# Side-chain swaps in a minibinder against a bacterial URO-D domain protein

The target is a bacterial uroporphyrinogen decarboxylase (URO-D) domain-containing protein.

Target sequence: MTKRERVMATLRGEKTDRPPITAYRHFPKVEREPRDLANIMLKWQKDYDWDIVKVHPSAVYMQEAYGDKIDYVNYEQEIFPTKLSSAAKGYDLSVFKILDMTNQVLKDHVEAIKLIRDGLDEDVPILQTVFTPLQIVSGVFDLPFVRRHFPADREENPIFKIMEEHEEELLKALDNITETYINYWKALKEVGCDGFFLAGISWARTDYMKFEEWEKFVKRFDVKFSQAVKNDGGIIMYHTCGIKSNPDRFKDFPIDILHWDQGAEDNPSIKEASAYLGKITPMGGVDEMIFGNNSEEEIARQAKKAIEENKDIPFILAPYCSVSIHSTDAEMRAFRDSVEK

Starting binder sequence: RRRRDFFDDDFDRGGRSGGNDEDDDERARESIERLRRAIKEAKDNITPDEFRRLMYEIRELSFRFGEEFQEELRELGRELMKIYVKEMKKKEQ

In silico complex, binder last:
């Protein structure tokens, strides 16, 4: 069974020879230039033989496309390179125009995908990463990022005041970013991209956005984008972050895969969520936070437990989120080998 | 889970300082010692959520502070991992 056959059969709810397996991490200092990104992604695939290649550009590359200035040498956090300046002065929503493929950042990331597709020696699905449009606005405005394992605090985030006071302008900005994503998808498809990892971030959390806020400012645009990709035969792998990440909110989305943290507070198991996810394939199984700590035995234990507990449910085995940049070869192999007999 | 105030203090100091390097080193040592105490206090009944918050703190500090603190932070992560594995195996019985 090829990797693509295994993935697609799993998405159809069919039995396969083993669960599809994938993992992703950040690659500081090599995430921006097309050749560097392609080389590290090809090495990642060559070393660990994943069933899905989730391409991992810089977390801020769409903010860069909109005009943020980024220092890709110095990182303040594992995820984020240092931001030097914002595309917007204050909360100027007019900066979020519809970008087309004349944008150099978008062109560079299409080139990276082309290099990855050309460099793979087998037919494996390739998914590009984007964040939900609201997160692009939040990132350009330097708004607080909800820490995925900690309670959220609405009071600290100006975005809710912007929603109240500038609703029409915000909705237009979000729609423009969505149209940018659709333009980007058309170009990515032409070079062999199979779809997207769409990160919903923490916006769906039950302790953060009210349902009607989330529906208006997040769901509307994620659904529009996901539907456009799905209409072209692409794959959408949707990720919802952290504690209280609320998989139920996505049960009617036009998506193929839902990825969430089954070990986090108030989050369902794969088995529990399968009762309402319908045709959506669940993804997860292993705590990403143990990687980087010489934890190969515990990684293997968690992975095998997830396989056994979900033996009757088509699912994708993965860490709950990005693994540490300090993950070792022994740890990654322990994870990868868990699906092998 | 009562440790909210401890973690809030750590994150109120924010990311990398544009100020004095000696002040950064002092904050690093203080943050590391607070993590040691939090790990020690949690070890007998650590929950998956507590483990992940503490490990997340270690990761954030590794990007905030200079190279001289990296091995100490990795050591804390390994110690925390041992505590977590022991507790999770106990609960599976």
């Amino acid at each position: 069974m090829t990797k693509r056959e295994r993935v697609m059969a799993t998405l159809r709810g069919e039995k396969t020879d083993r669960p599809p397996i994938t993992a992703y991490r950040h690659f500081p200092k090599v995430e921006r230039e097309p050749r560097d990104l392609a080389n590290i992604m090809l090495k990642w695939q060559k070393d660990y033989d994943w069933d899905i290649v989730k391409v991992h550009p810089s977390a801020v590359y769409m903010q860069e496309a909109y005009g943020d200035k980024i220092d890709y040498v110095n990182y303040e956090q594992e995820i984020f390179p240092t931001k030097l300046s914002s595309a917007a002065k204050g909360y100027d929503l007019s900066v979020f125009k519809i970008l087309d493929m004349t944008n150099q950042v978008l062109k560079d990331h299409v080139e990276a995908i082309k290099l990855i597709r050309d460099g793979l020696d087998e037919d494996v699905p390739i998914l590009q990463t984007v964040f939900t449009p609201l997160q692009i606005v939040s990132g350009v405005f330097d708004l607080p990022f909800v820490r995925r394992h900690f309670p959220a605090d609405r009071e600290e985030n100006p975005i809710f005041k912007i929603m109240e006071e500038h609703e029409e302008e915000l909705l237009k900005a979000l729609d423009n970013i969505t149209e940018t994503y659709i333009n980007y998808w058309k170009a990515l498809k032409e070079v062999g991209c199979d779809g997207f990892f769409l990160a919903g971030i923490s916006w769906a959390r039950t302790d953060y956005m009210k349902f009607e806020e989330w529906e208006k400012f997040v769901k509307r645009f994620d659904v529009k984008f996901s539907q456009a990709v799905k209409n072209d035969g692409g794959i959408i792998m949707y990720h919802t972050c952290g504690i209280k990440s609320n998989p139920d909110r996505f049960k009617d989305f036009p998506i193929d895969i839902l990825h969430w943290d089954q070990g986090a507070e108030d989050n369902p198991s794969i088995k529990e969520a399968s009762a309402y996810l319908g045709k959506i394939t669940p993804m997860g199984g292993v705590d990403e936070m143990i990687f980087g700590n010489n934890s190969e035995e515990e990684i293997a234990r968690q992975a095998k437990k997830a396989i056994e507990e979900n033996k009757d449910i088509p699912f994708i085995l993965a860490p709950y989120c990005s693994v540490s940049i300090h993950s070792t070869d022994a740890e990654m192999r322990a994870f990868r080998d868990s699906v092998e007999k | 889970r009562r440790r909210r105030d401890f973690f809030d203090d750590d994150f109120d100091r924010g990311g990398r300082s544009g100020g004095n390097d000696e002040d950064d080193d002092e904050r690093a040592r203080e943050s590391i010692e607070r993590l040691r105490r939090a790990i020690k206090e949690a070890k007998d009944n650590i929950t998956p959520d507590e483990f992940r918050r503490l490990m997340y703190e270690i990761r954030e500090l590794s990007f905030r502070f200079g190279e001289e603190f990296q091995e100490e932070l990795r050591e804390l992560g390994r110690e925390l991992m041992k505590i977590y594995v022991k507790e999770m195996k106990k609960k599976e019985q």

All structures and binding outcomes here are computed predictions, with no experiment behind them.

## M55F + R59V

In helix 3 of the starting binder, the initial template, M55 and R59 both rest against target M289, and R59 lies near the like-charged target R148. With M55F + R59V, binding is predicted to be far weaker, and the template stands.

The binder shifts: V59 keeps target M289, F55 moves to target N293, and binder R52 no longer packs against target D287 and Y320. Any relief of charge repulsion seems outweighed by disturbed packing.

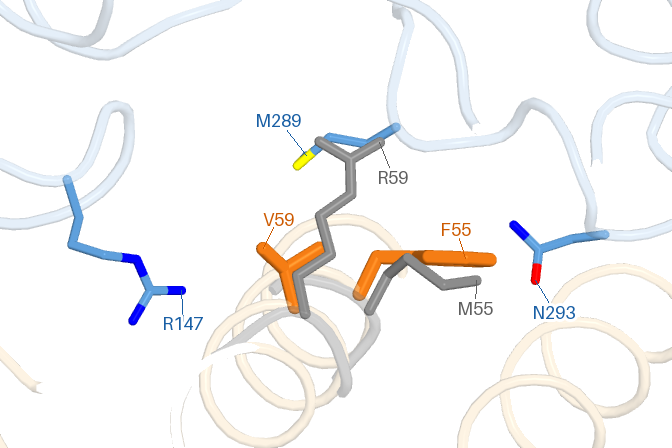
M55F + R59V near target R147, M289 and N293, with the old binder laid onto the new pose; old side chains are gray, new ones orange and target residues blue. The close-ups each come from a single predicted structure, whose polar contacts are dashed; the text counts only contacts that most of the models share.

## Y56F + F63N

Binder Y56 lies against target H149, F150 and M289, while F63, further along helix 3, meets target Q77. The prediction for Y56F + F63N is an improvement, and this candidate becomes the template.

In an adjusted pose, F56 keeps the tyrosine's partners and adds target R147 and R148, while N63 still meets target Q77. Losing the hydroxyl may let the ring settle closer to this target loop, although neither swap is tested alone.

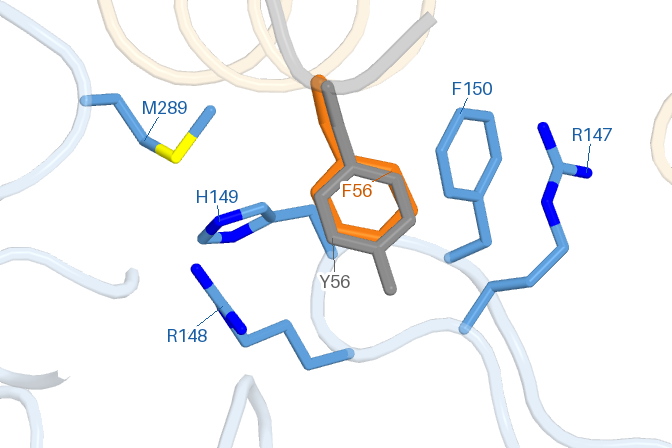
Y56F with target R147, R148, H149, F150 and M289.

## R53V + M55N

On helix 3, binder R53 contacts target H149 and F150, and binder M55 contacts target M289 and N293. Modelling estimates that R53V + M55N greatly diminishes binding, so the pair is dropped.

No reliable pose emerges to show new contacts. Short, branched valine and polar asparagine plausibly cannot replace the packing of long, flexible side chains, and both favor helices less.

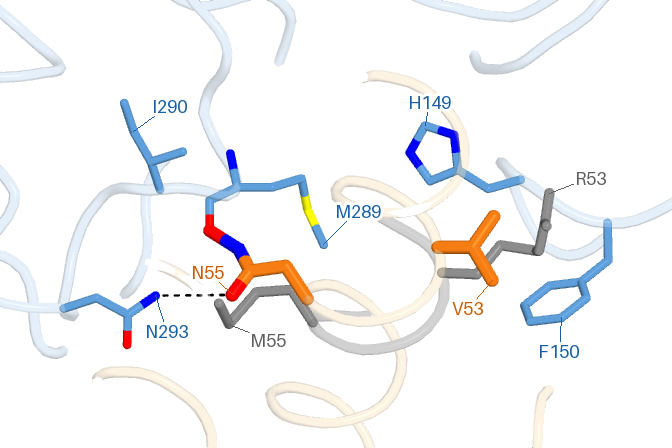
R53V + M55N with target H149, F150, M289, I290 and N293.

## R52V + F56M

Binder R52 in helix 3 forms salt bridges with target D261, D287 and E288, while binder F56 covers target R147 through F150 and M289. R52V + F56M is expected to leave the binder far less able to bind, and is not kept.

The binder cannot be placed with confidence. Valine offers the acidic cluster no countercharge, and methionine lacks a flat aromatic face; either loss could be responsible.

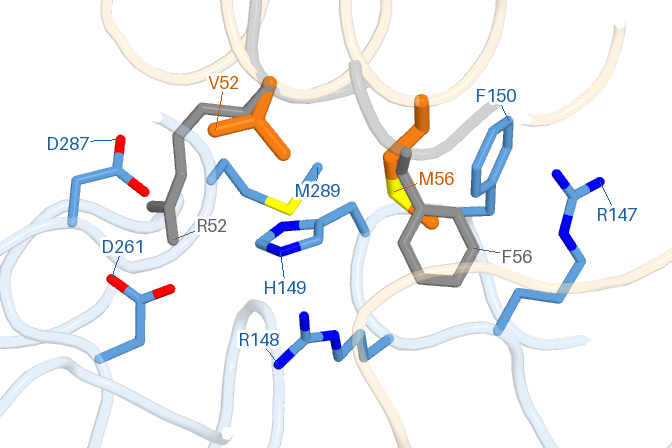
R52V + F56M with target R147 through F150, D261, D287 and M289.

## G15Y + D49N + M81N

Binder G15 is a loop residue without a steady partner, and D49 in helix 3 sits near the like-charged target E265. Binder M81 in helix 4 nestles among target I290, N293, S295 and E298. The candidate bearing G15Y + D49N + M81N is predicted to engage less tightly than the template, which stays.

Y15 finds no lasting contact, and N49 grazes target E265. N81 retains target N293 and hydrogen-bonds to S295, but loses I290 and E298. Reduced nonpolar packing probably costs more than the shifted pose recovers elsewhere.

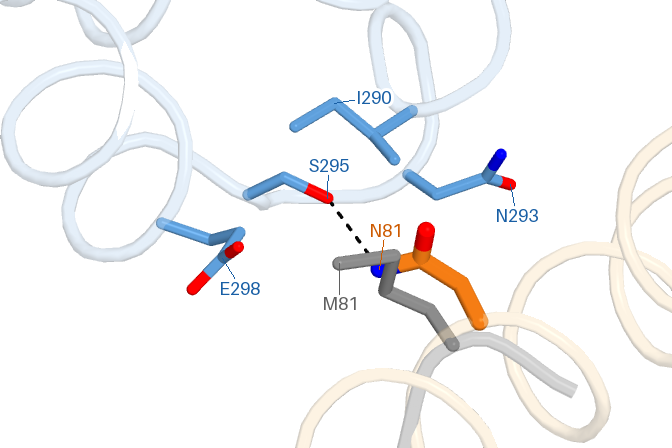
M81N with target I290, N293, S295 and E298.

## F7R + E57W

Binder F7 in helix 1 has no stable contact in this template, and E57 in helix 3 leans on target F150. In the F7R + E57W candidate, computed binding is about as strong as before, so the template is unchanged.

Both new residues only brush target R147. Binder S62 gains a backbone hydrogen bond with target E78 while binder M55 leaves target N293, changes that may offset each other.

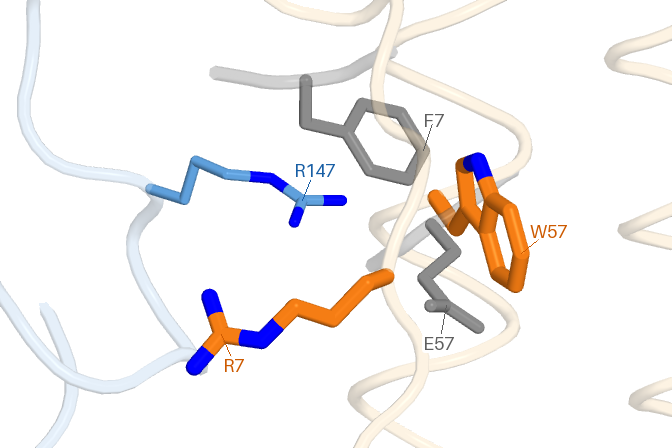
F7R + E57W near target R147, with the old binder overlaid on the new pose.

## E57F + Q70S

Here binder E57, which touches target F150, is swapped along with Q70, a helix 4 residue lacking a regular partner. E57F + Q70S amounts to a predicted neutral change and is not carried forward.

F57 makes no persistent contact, S70 hydrogen-bonds to target E78, and binder F7 and F11 reach target F150 and R147, respectively. The glutamate at position 57 appears dispensable.

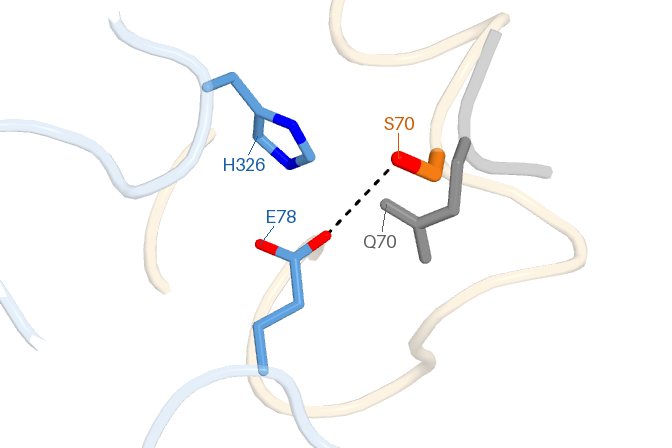
Q70S with target E78 and H326.

## F51Q + R53D + E57K

Along binder helix 3, F51 touches target I290, R53 touches target H149 and F150, and E57 touches target F150. Modelling suggests that F51Q + R53D + E57K diminishes binding, and the template is retained.

Q51 only skims target D287 and I290, D53 disengages, and K57 stays on target F150. Despite new contacts elsewhere, binder F56 and E60 both lose target R147. Poorer packing at positions 51 and 53 is a likely cause, though the swaps cannot be separated.

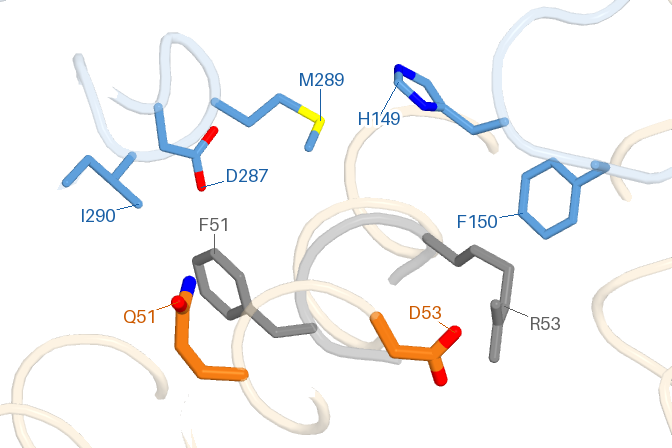
F51Q + R53D with target H149, F150, D287, M289 and I290.

## G15L + R16A

Neither G15 nor R16, neighbors in a binder loop, touches the target consistently. G15L + R16A is expected to leave the binder about as able to bind, and is set aside.

The pose moves, but L15 and A16 remain unengaged. Their added hydrophobicity presumably has no target surface to act on.

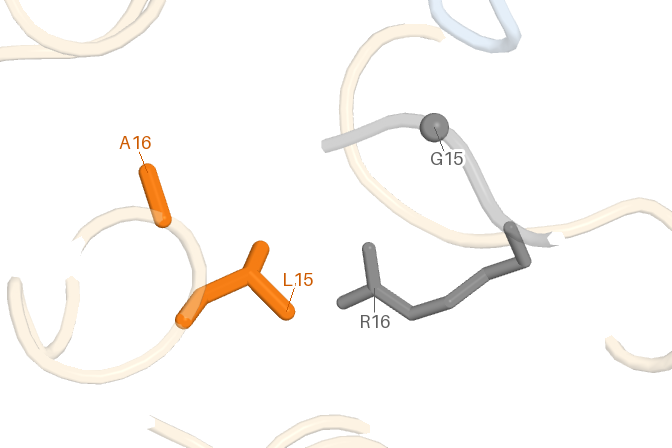
G15L + R16A, with the old binder overlaid on the new pose and no target residue near enough to draw.

## R53K + G77S + M81F

Binder R53 rests on target H149 and F150. In helix 4, G77 just reaches target N293, and M81 lies among target I290, N293, S295 and E298. The binder bearing R53K + G77S + M81F is predicted to engage more tightly than the template, and replaces it.

K53 and F81 preserve their predecessors' partners, while S77 and the backbone of binder R78 gain hydrogen bonds to target N293. Binder M55 and R78 give up their packing against that residue. The new polar bonds and a larger, more rigid side chain at position 81 may both help, but no single swap can take the credit.

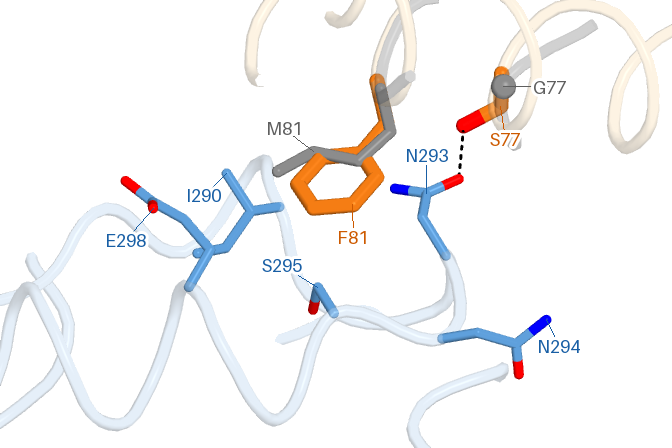
G77S + M81F with target I290, N293, N294, S295 and E298.

## R13E + F81K + E92K

Binder R13 is an unengaged loop residue, F81 occupies the patch around target I290, and E92 in helix 4 pairs with target R301. With R13E + F81K + E92K, the modelled association is far weaker than in the template, and the candidate is discarded.

There is no trustworthy pose to inspect. K81 would put a charge where a nonpolar ring packs, and K92 would face the positive target R301, so either could plausibly disrupt the interface.

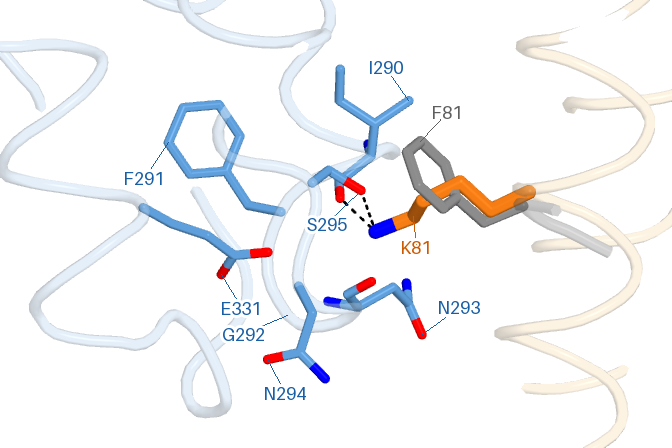
F81K with target I290 through S295 and E331.

## F7W + K89D + E92N

Binder F7 now lies against target R147; in helix 4, K89 has no steady partner and E92 forms its salt bridge with target R301. The computed verdict on F7W + K89D + E92N is neutral, leaving the template in place.

None of the new side chains holds a target contact. The salt bridge thus seems to contribute little, as is common for exposed ion pairs near a helix end.

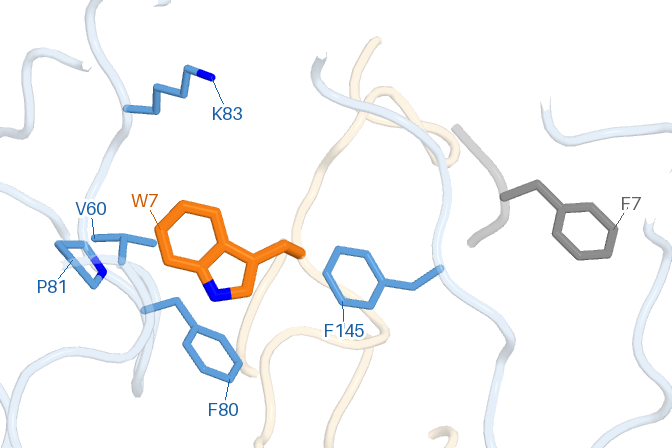
F7W with target V60, F80, P81, K83 and F145, the old binder overlaid on the new pose.

## D8G + R74Q

Binder D8 in helix 1 makes no lasting contact, whereas R74 in helix 4 forms a salt bridge with target E78 and leans on target H326. Modelling estimates that D8G + R74Q leaves binding essentially unchanged, and neither swap is adopted.

G8 stays unengaged, and Q74 keeps target H326 without the salt bridge. A neutral side chain of moderate length apparently suffices here.

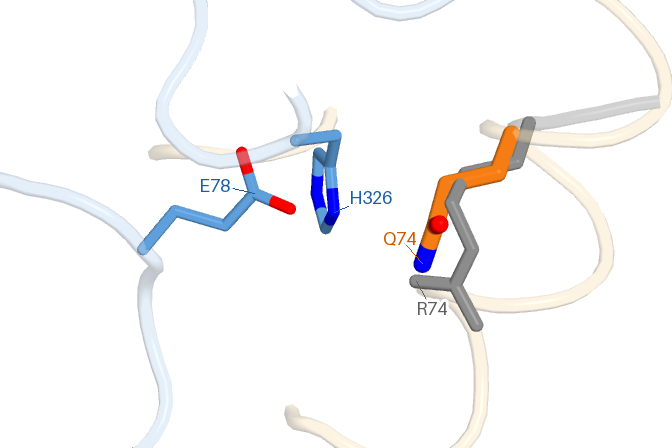
R74Q with target E78 and H326.

## R3Y + R13T + E92S

Binder loop residues R3 and R13 lack stable partners, while E92 pairs with target R301. R3Y + R13T + E92S is predicted to leave the binder roughly as capable of binding, so the template holds.

Y3 settles against target F145 and V146, while T13 and S92 make no steady contact. The tyrosine might compensate for the lost salt bridge, but the earlier candidate containing E92N suggests there is little to compensate for.

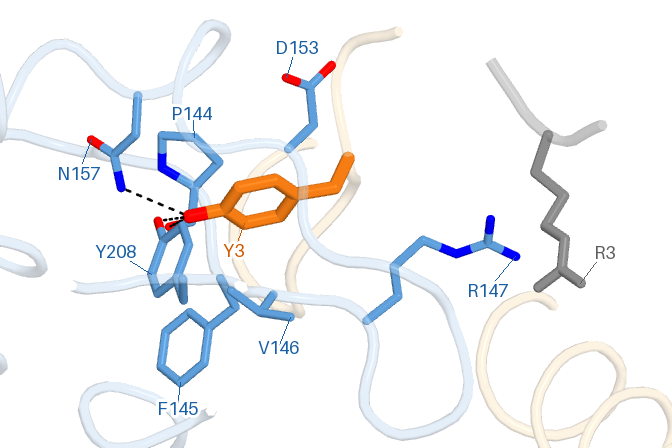
R3Y near target P144, F145, V146 and R147, with the old binder overlaid on the new pose.

## F6A + D12M + R78K

Binder F6 in helix 1 and D12 in a loop have no regular partners, and R78 hydrogen-bonds through its backbone to target N293. The candidate bearing F6A + D12M + R78K is modelled to engage about as tightly as the template, which remains.

A6 and M12 only graze target F145. K78 keeps the hydrogen bond, probably because a main-chain interaction does not require arginine's side chain.

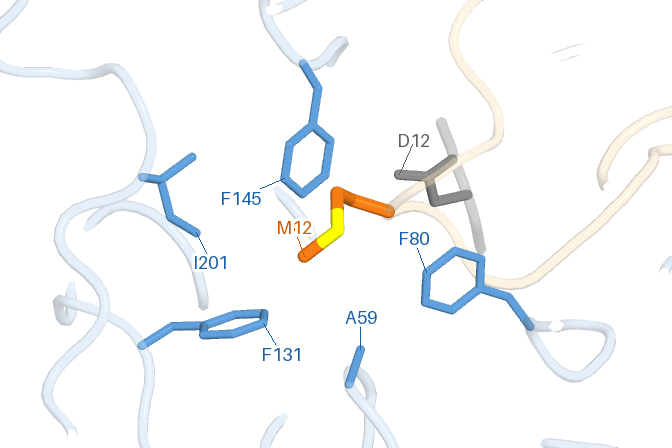
D12M with target A59, F80, F131, F145 and I201.

## S62R + L80A

Binder S62 in helix 3 fits against target E78, with hydrogen bonds that include a backbone-to-backbone link; binder L80 in helix 4 has no persistent target contact. In the S62R + L80A candidate, predicted binding is weaker than in the template, and the swaps are dropped.

R62 leaves target E78 for H326. Binder R74 loses that histidine, and binder N63 loses its hydrogen bond to the backbone of target I79. Arginine may be too bulky to sit close to this target loop, though L80A could also loosen the binder's own fold.

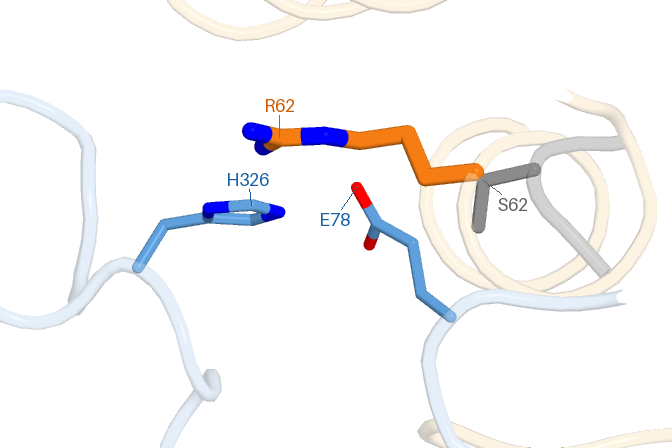
S62R with target E78 and H326.

## F11L + G15L + R78K

In the binder's loop, F11 brushes target F145 and G15 has no partner, while the backbone of binder R78 bonds to target N293. The prediction for F11L + G15L + R78K is a neutral change, and the template is kept.

Neither leucine engages the target steadily, and K78 again preserves the backbone bond. These positions seem tolerant of such swaps.

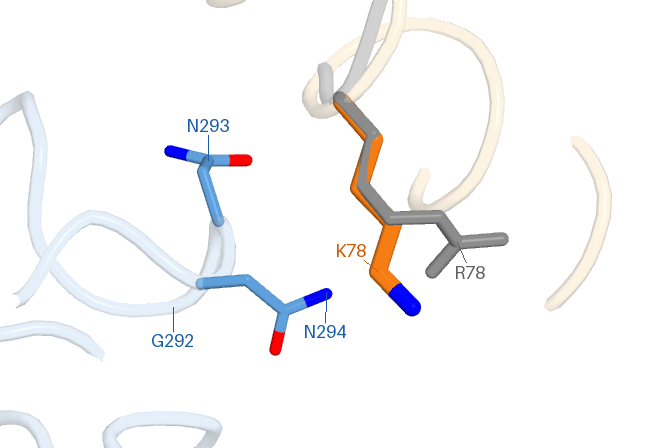
R78K with target G292, N293 and N294.

## The resulting design and what the target favors

The best design carries R53K + Y56F + F63N + G77S + M81F. It is predicted to bind far better than the starting binder, with a confidently modelled interface.

Final binder sequence: RRRRDFFDDDFDRGGRSGGNDEDDDERARESIERLRRAIKEAKDNITPDEFRKLMFEIRELSNRFGEEFQEELRELSRELFKIYVKEMKKKEQ

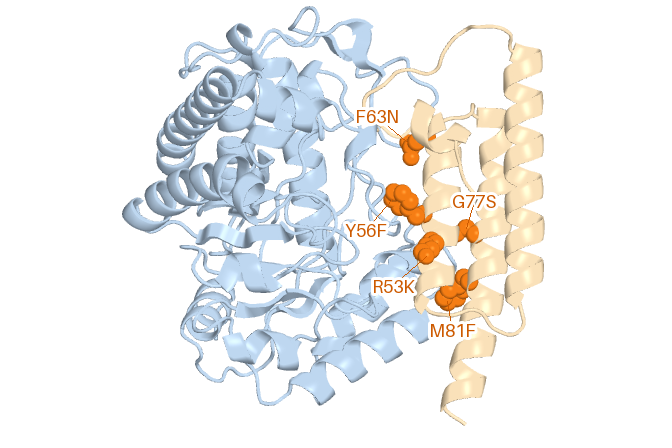
The whole final complex, with the target pale blue, the binder pale orange and side chains that differ from the start as orange spheres.

The predictions favor an interface carried by binder helices 3 and 4, although each preference is inferred from combined swaps. On helix 3, they favor arginine at 52 facing target D261, D287 and E288, a long basic residue at 53 against target H149 and F150, and phenylalanine at 56 along target R147 through F150. Nonpolar F51 and M55 suit target I290 and M289, respectively. Small, polar S62 and N63 supply hydrogen bonds to target E78 and I79.

On helix 4, they favor serine at 77 beside target N293 and a large nonpolar residue such as phenylalanine at 81 against target I290. The salt bridges from binder positions 74 and 92 appear optional, and swaps in helix 1 and the nearby loops bring no predicted gain.

The changes to avoid are those found in candidates with weaker predicted binding, chiefly removing the charge at 52 or the ring at 56, shortening 53, replacing methionine at 55, making 51 or 81 polar or charged, and putting a bulky residue at 62.